The target is a surface antigen domain-containing protein from Limoniibacter endophyticus.

Target sequence: MSVMGSAKQPPVDTDVRTGAVVSSSPAVDSAASSDMFTIRNAVTSTDLEQAAVQPLAWANAETGSRGIIEKIQQYEEQNRLCRKFEVLRESYKGVAMFDGDACVANNGEWMVRRFEQR

Starting minibinder sequence: FDQIIRKIRSLIKSGNKKKARRIVIKYIRILLAMIEETEEILRAIARAPGPTPRERRRARQAAKMWREGLKQYFKRLRILLRYFRELEND

A model of the two together, with the target as the first chain:
């Protein structure tokens, strides 16, 4: 799927979104997908003890979006490690709050299961 | 900041929720910009605190001041988010 010769083409993740794991318009545009990956990476790399004291700021230079992540809580579901969180997202489309949920898949990577605008 | 919150409350009480929402969003955007800038400054201090004990002490003092400011920005942002959620449902 990659577009050869384009310096700023996002990774080929649009094909993997046919499963509709996001309840609202999961393939709306590449900016929303890029922001979701930025947020996932921030949530999964943060220290939970620090995140409990202070919100986690995030910014995506590729899209110009930014915001904060709050209430990061880790839990287990059927022996899978999961994190749920709340996101404030500022983008070109405005300011909105999102609820997110991600779990570790069998390959060891974190997979977002829900990313729903409130 | 207190003046801005009083204005938001007054607009909600008088039924002008559209204007209240616009002011809340305006200040959310301002606080997010200030948070991002402050974190960039803190990262720069952490990257280059200086080679001498005196310069390192100055860097720690500067970082402390910027972290206190960041804490205040987060506090204000959480207050605005309470109003944002209230106004979003109307």
């Amino acid at each position: 799927m990659s577009v050869m010769g384009s310096a700023k083409q996002p990774p080929v993740d649009t094909d993997v979104r046919t499963g509709a794991v996001v309840s609202s318009s999961p393939a709306v545009d590449s900016a929303a997908s890029s922001d979701m990956f930025t947020i996932r990476n921030a949530v999964t790399s943060t220290d939970l003890e620090q995140a409990a004291v202070q919100p986690l700021a995030w910014a995506n230079a590729e899209t110009g979006s930014r915001g904060i992540i709050e209430k990061i809580q880790q839990y287990e579901e059927q022996n899978r490690l999961c994190r749920k969180f709340e996101v404030l997202r500022e983008s070109y489309k405005g300011v909105a709050m999102f609820d997110g949920d991600a779990c570790v898949a069998n390959n060891g990577e974190w997979m977002v299961r829900r990313f729903e605008q409130r | 900041f207190d003046q801005i919150i009083r204005k938001i409350r007054s607009l909600i009480k008088s039924g002008n929720k559209k204007k209240a929402r616009r002011i809340v969003i305006k200040y959310i955007r301002i606080l997010l910009a200030m948070i991002e800038e402050t974190e960039e400054i803190l990262r720069a201090i952490a990257r280059a605190p200086g080679p001498t004990p005196r310069e390192r002490r100055r860097a720690r003092q500067a970082a402390k001041m910027w972290r206190e400011g960041l804490k205040q920005y987060f506090k204000r942002l959480r207050i605005l988010l309470r109003y944002f959620r209230e106004l979003e449902n109307d």

Every structure and outcome here reflects how a prediction model sees the interface, and none comes from an experiment.

## Variant 1

How does a binder with Ala33→Arg, Glu36→Val, Leu81→Thr and Phe84→Leu compare with the starting sequence?

It is predicted to bind far more weakly and is dropped. In helix 2, Arg33 brings a positive charge beside the target's Arg66, while Val36 gives up a salt bridge to it. In helix 3, Thr81 keeps the target's Leu88 and adds Met97, but Leu84 makes only glancing contacts where phenylalanine covered the target's Val95, Ala96 and Met97. Repulsion and thinner packing probably both contribute.

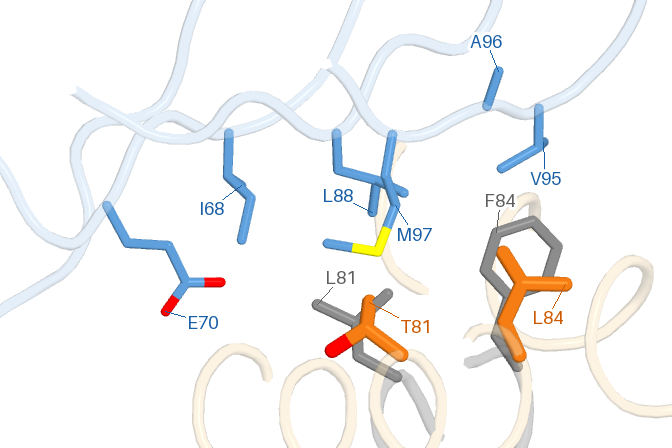
Leu81→Thr and Phe84→Leu near the target's Leu88, Val95 and Met97, with old side chains gray, new ones orange and target residues blue. The close-ups each come from a single predicted structure, whose polar contacts are dashed; the text follows the consensus of the predictions, so the two can differ.

## Variant 2

Does the binder hold the target more tightly with Leu77→Glu and Arg78→Asn?

No, predicted binding is much weaker, and the parent sequence stays. Leu77 in helix 3 rests against the target's Ile68 and Leu88, whereas glutamate keeps only Ile68. Asn78 still meets the target's Pro55, as arginine did. The likelier cost is placing a charge against a hydrophobic patch.

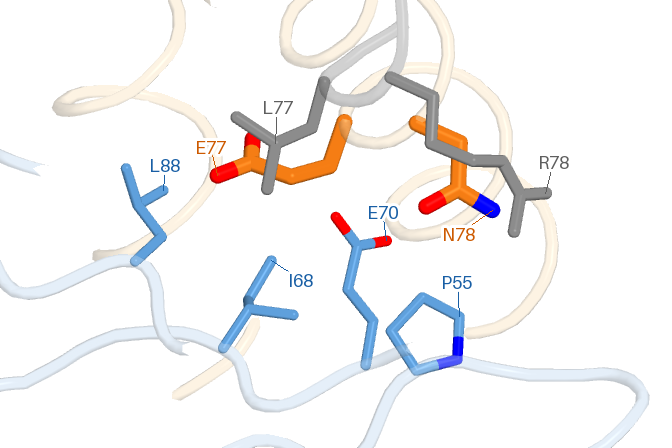
Leu77→Glu and Arg78→Asn with the target's Pro55, Ile68 and Leu88.

## Variant 3

Are Ile25→Met, Glu39→Asn, Leu81→Met and Phe84→Asn likely to reinforce the interaction?

No, they are predicted to undermine it severely and are discarded. The variant cannot be placed reliably, so its contacts are unknown. In the parent sequence, Ile25 grazes the target's Val95, Glu39 meets Ala57 and Leu81 meets Leu88. Trading Phe84 for a small polar residue on a hydrophobic surface is a plausible cause.

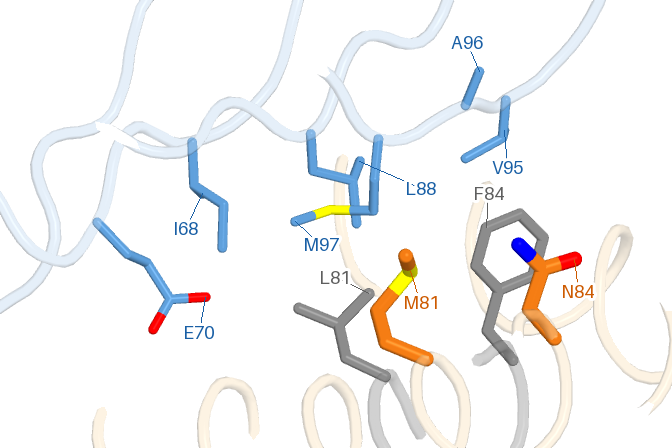
Leu81→Met and Phe84→Asn near the target's Leu88, Val95, Ala96 and Met97.

## Variant 4

Do Leu32→Tyr, Phe74→Pro, Arg78→Tyr and Phe84→Leu favor or disfavor binding?

They strongly disfavor it in the prediction, so the parent sequence stands. No dependable binding position emerges. Leu32 in helix 2 normally nestles among the target's Arg66, Gly67, Leu88 and Glu90, where tyrosine may be too large. Proline removes the Phe74 ring from the target's Gln54 and Pro55 and may distort helix 3.

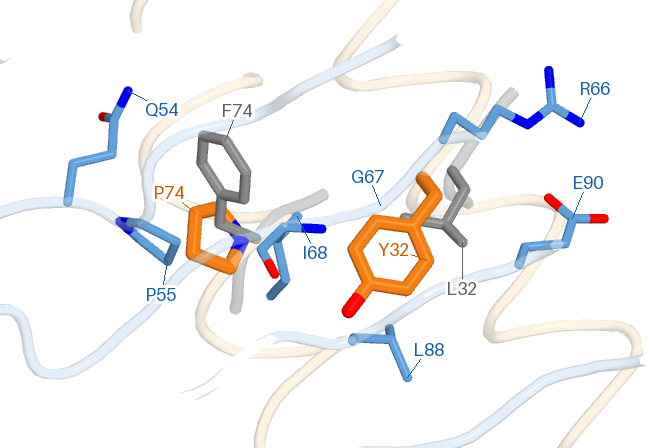
Leu32→Tyr and Phe74→Pro laid onto the parent's pose, near the target's Pro55, Arg66, Gly67 and Leu88.

## Variant 5

Do Arg29→Glu, Leu32→Lys, Glu39→Trp and Phe84→Met improve binding?

No, they make predicted binding far worse and are not kept. The arrangement of the complex is uncertain, but the old contacts suggest reasons. Arg29 in helix 2 forms a salt bridge with the target's Glu90, which glutamate would repel. Lys32 would put a positive charge in a nonpolar contact beside the target's Arg66.

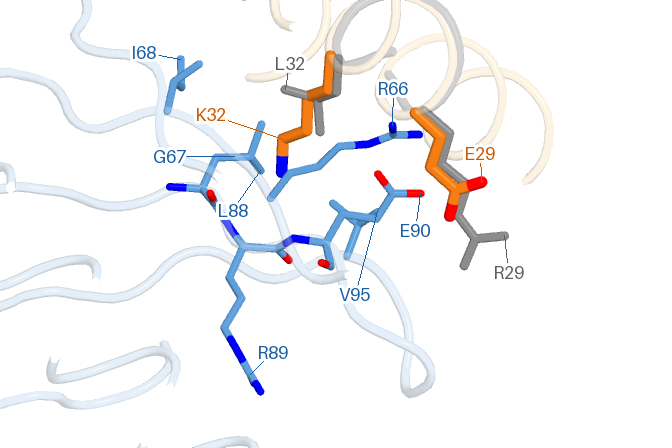
Leu32→Lys and Arg29→Glu laid onto the parent's pose, near the target's Arg66, Leu88 and Glu90.

## Variant 6

How does a variant with Lys71→Phe and Arg85→Asn bind relative to the parent sequence?

It is predicted to bind more tightly and becomes the parent sequence. Both positions lie in helix 3. Arg85 sat close to the target's Arg118, while neutral asparagine just brushes Arg118 and Met97. Phe71 lightly touches the target's Gln54, where lysine had no lasting contact. Relief of charge repulsion is a reasonable explanation, though neither substitution is tested alone.

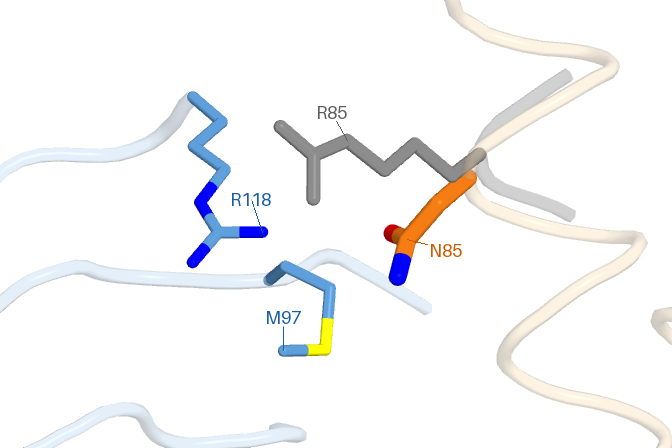
Arg85→Asn beside the target's Met97 and Arg118.

## Variant 7

Is binding tighter with Ile25→Tyr and Ala33→Gln?

No, it is computed to be much weaker, and the pair is dropped. In helix 2, Gln33 gains a hydrogen bond to the target's Arg66, which alanine hardly reached. Tyr25, however, loses isoleucine's contact with the target's Val95. That loss may matter, but the contacts do not fully explain so large a decline.

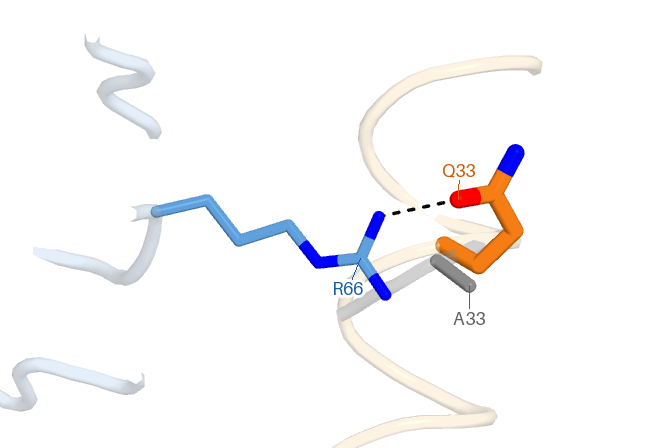
Ala33→Gln beside the target's Arg66.

## Variant 8

Is the interaction likely to be strengthened by Lys7→Glu and Glu36→Phe?

No, it is predicted to stay about the same, and the parent sequence is retained. Position 7 in helix 1 makes no steady target contact either way. Phe36 gives up the salt bridge to the target's Arg66 but spreads across Ala57, Trp58, Ala59 and Arg66. Meanwhile the binder's Leu32 loses Arg66 and its Glu39 loses Ala57, so gains and losses may cancel.

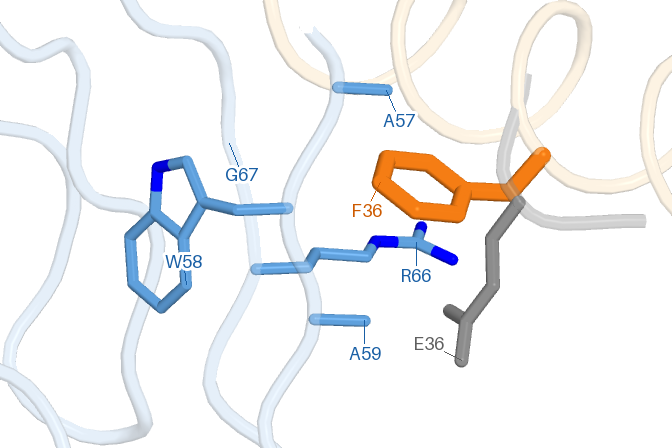
Glu36→Phe with the target's Ala57, Trp58, Ala59 and Arg66.

## Variant 9

Do Lys75→Leu and Arg78→Ile work for or against binding?

They do neither in the prediction and are not adopted. In helix 3, position 75 stays out of steady contact. Ile78 keeps the target's Pro55 but loses arginine's salt bridge to Glu70, and the binder shifts its position. That salt bridge appears dispensable.

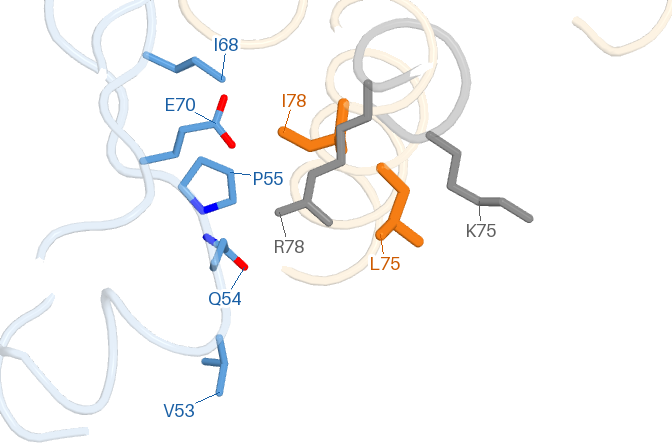
Arg78→Ile and Lys75→Leu near the target's Gln54, Pro55 and Glu70.

## Variant 10

Do Ala33→Asp, Arg47→Asn, Ala48→Ser and Arg78→Ile improve binding?

Yes, predicted binding improves, and this becomes the parent sequence. Asp33 forms a salt bridge with the target's Arg66, which alanine only grazed. Positions 47 and 48, where helix 2 runs into a loop, have no steady target contacts. Ile78 again keeps the target's Pro55 and gives up Glu70, while the binder's Leu81 gains Met97. Because Ile78 was part of a neutral variant, the new charge pair is the likeliest contributor, although it is not isolated.

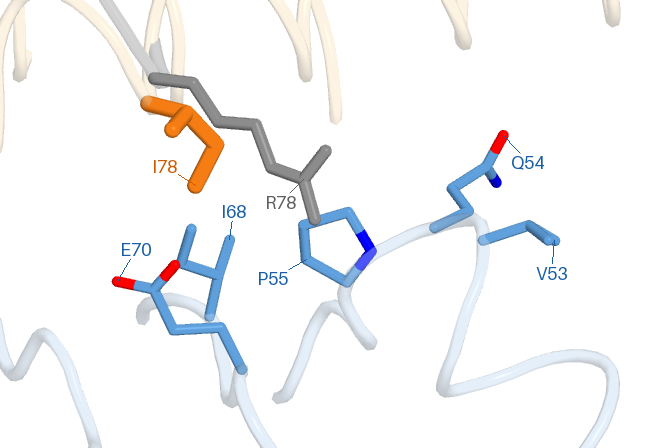
Arg78→Ile near the target's Pro55, Ile68 and Glu70.

## Variant 11

How does binding with Glu36→Met and Arg82→Lys compare with that of the parent sequence?

It is predicted to be tighter, and both substitutions are carried forward. Met36 exchanges a salt bridge to the target's Arg66 for packing against Arg66 and Gly67, and the binder's Glu39 regains a contact with Ala57. Position 82 in helix 3 has no steady contact before or after. With Asp33 already pairing with Arg66, a flexible nonpolar chain may be more useful here than another acid.

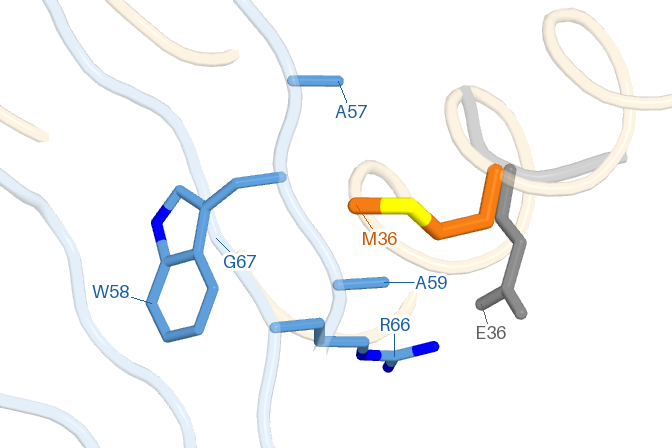
Glu36→Met near the target's Ala57, Arg66 and Gly67.

## Variant 12

Does a variant with Phe74→Pro and Leu81→Trp grip the target more tightly?

No, its predicted binding is far weaker, and it is set aside. Trp81 reaches beyond the target's Leu88 and Met97 to Ile68, Glu70, Glu86 and Val87. Pro74 keeps the target's Pro55 but loses Gln54 and Ile68. Helix 2 also suffers: Arg29 loses a backbone hydrogen bond to the target's Arg66, and Leu32 loses Leu88. The bulky ring or a proline-distorted helix may unseat the binder despite the added contacts.

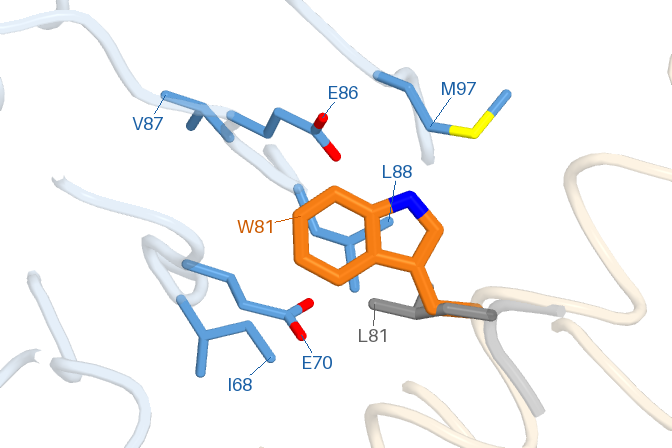
Leu81→Trp among the target's Ile68, Glu70, Glu86, Val87, Leu88 and Met97.

## Variant 13

Are Ile28→Ala and Asn85→Trp likely to reinforce the interaction?

No, they are expected to weaken it greatly and are not kept. The variant finds no reliable placement. Alanine is probably too short to replace Ile28 of helix 2 against the target's Val95. Tryptophan may also crowd the target's Met97 and Arg118, which Asn85 only skims.

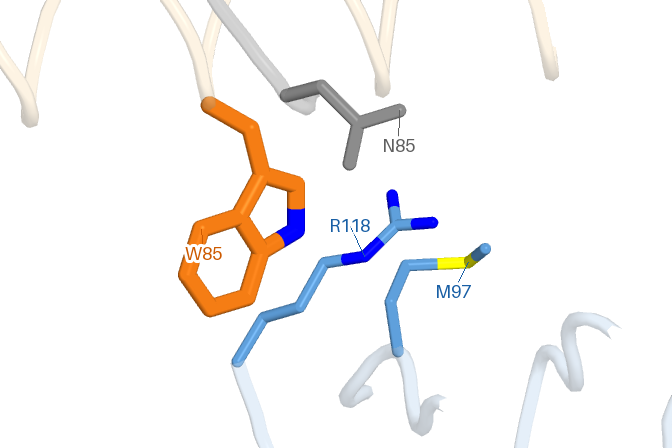
Asn85→Trp laid onto the parent's pose, beside the target's Met97 and Arg118.

## Variant 14

Do Met36→Gly, Glu39→Asn, Leu77→Ile and Phe84→Leu favor or disfavor binding?

They heavily disfavor predicted binding, so the parent sequence remains. Gly36 loses the target's Arg66 and Gly67 and may loosen helix 2. Asn39 hardly reaches the target's Ala57, Ile77 keeps Leu88 but loses Ile68, and Leu84 only skims the patch that phenylalanine covered. Packing thins along both helices, which new contacts elsewhere apparently cannot offset.

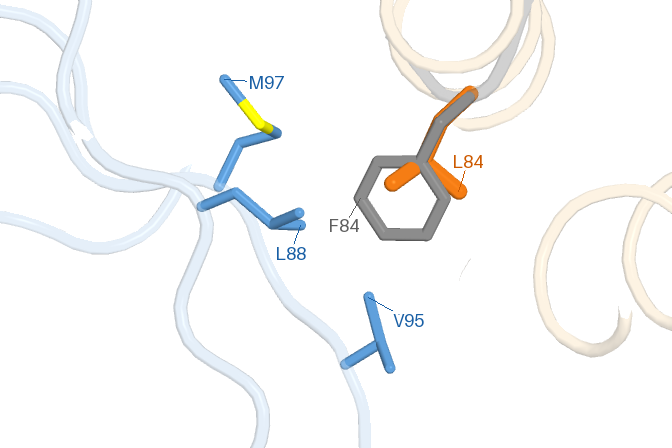
Phe84→Leu near the target's Leu88, Val95 and Met97, with the old binder laid onto the new pose.

## Variant 15

Do Phe74→Leu and Phe84→Leu improve binding?

No, predicted binding is worse, and both phenylalanines stay. Leu74 holds the target's Gln54 and Pro55 but no longer reaches Ile68. Leu84 loses the target's Ala96 and only brushes Val95 and Met97. Leucine preserves hydrophobicity, so the decline suggests that ring size or shape matters at one or both sites.

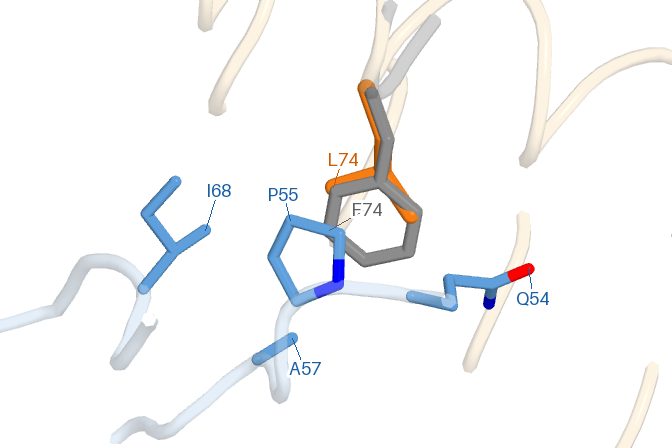
Phe74→Leu near the target's Gln54, Pro55 and Ile68.

## Variant 16

How does a variant with Leu32→Trp, Phe71→Leu, Phe74→His and Ile78→Tyr compare with the parent sequence?

It is predicted to bind far more weakly and is dropped. Its position on the target is unresolved. Tryptophan may overfill the space Leu32 occupies by the target's Gly67 and Leu88. Histidine is more polar than Phe74 and may suit the target's Pro55 and Ile68 less well, though no single cause can be assigned.

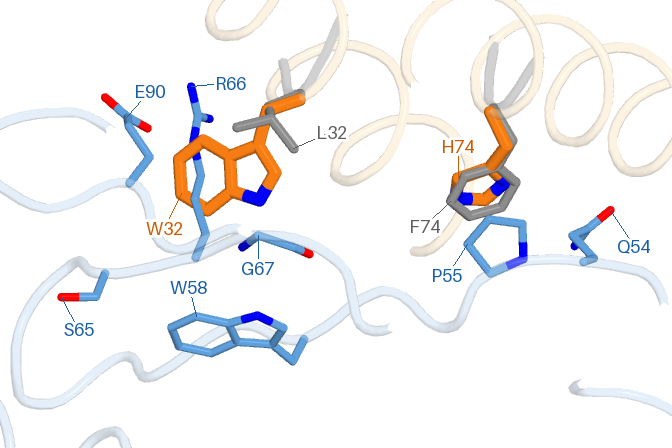
Leu32→Trp and Phe74→His laid onto the parent's pose, near the target's Pro55, Arg66, Gly67 and Glu90.

## What the target wants

The best design is variant 11, which has a confidently modelled interface and is predicted to bind far better than the start. It carries Ala33→Asp, Glu36→Met, Arg47→Asn, Ala48→Ser, Lys71→Phe, Arg78→Ile, Arg82→Lys and Arg85→Asn.

Final sequence: FDQIIRKIRSLIKSGNKKKARRIVIKYIRILLDMIMETEEILRAIANSPGPTPRERRRARQAAKMWREGLFQYFKRLIILLKYFNELEND

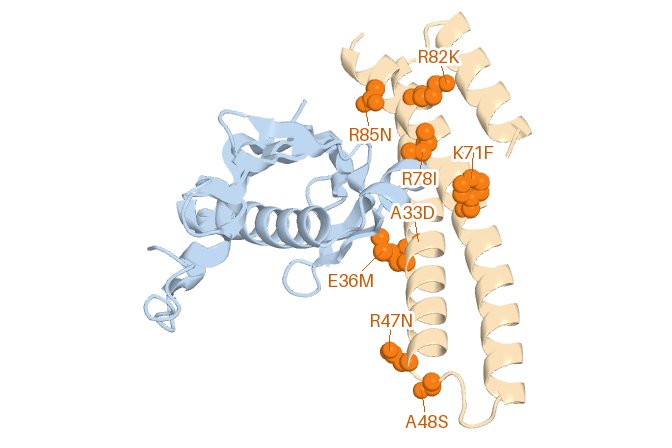
The final complex, with the target pale blue, the binder pale orange and side chains that differ from the start as orange spheres.

The predictions favor close hydrophobic packing by helices 2 and 3, largely against the target's strands. Leucines at binder positions 32, 77 and 81 surround the target's Leu88, and Ile28 covers Val95. Phe74 spans the target's Gln54, Pro55 and Ile68, with Ile78 also on Pro55, while Phe84 covers Val95, Ala96 and Met97.

Around this core, they favor Arg29 opposite the target's Glu90, Asp33 and Met36 against its Arg66, and a small neutral residue at position 85 near its Arg118.

They disfavor positive charges facing those target arginines, charged or polar residues in the core, proline in helix 3, much larger side chains at positions 32 and 81, and smaller ones at 28, 74 and 84. Because every variant combines substitutions, these preferences at individual positions remain inferences.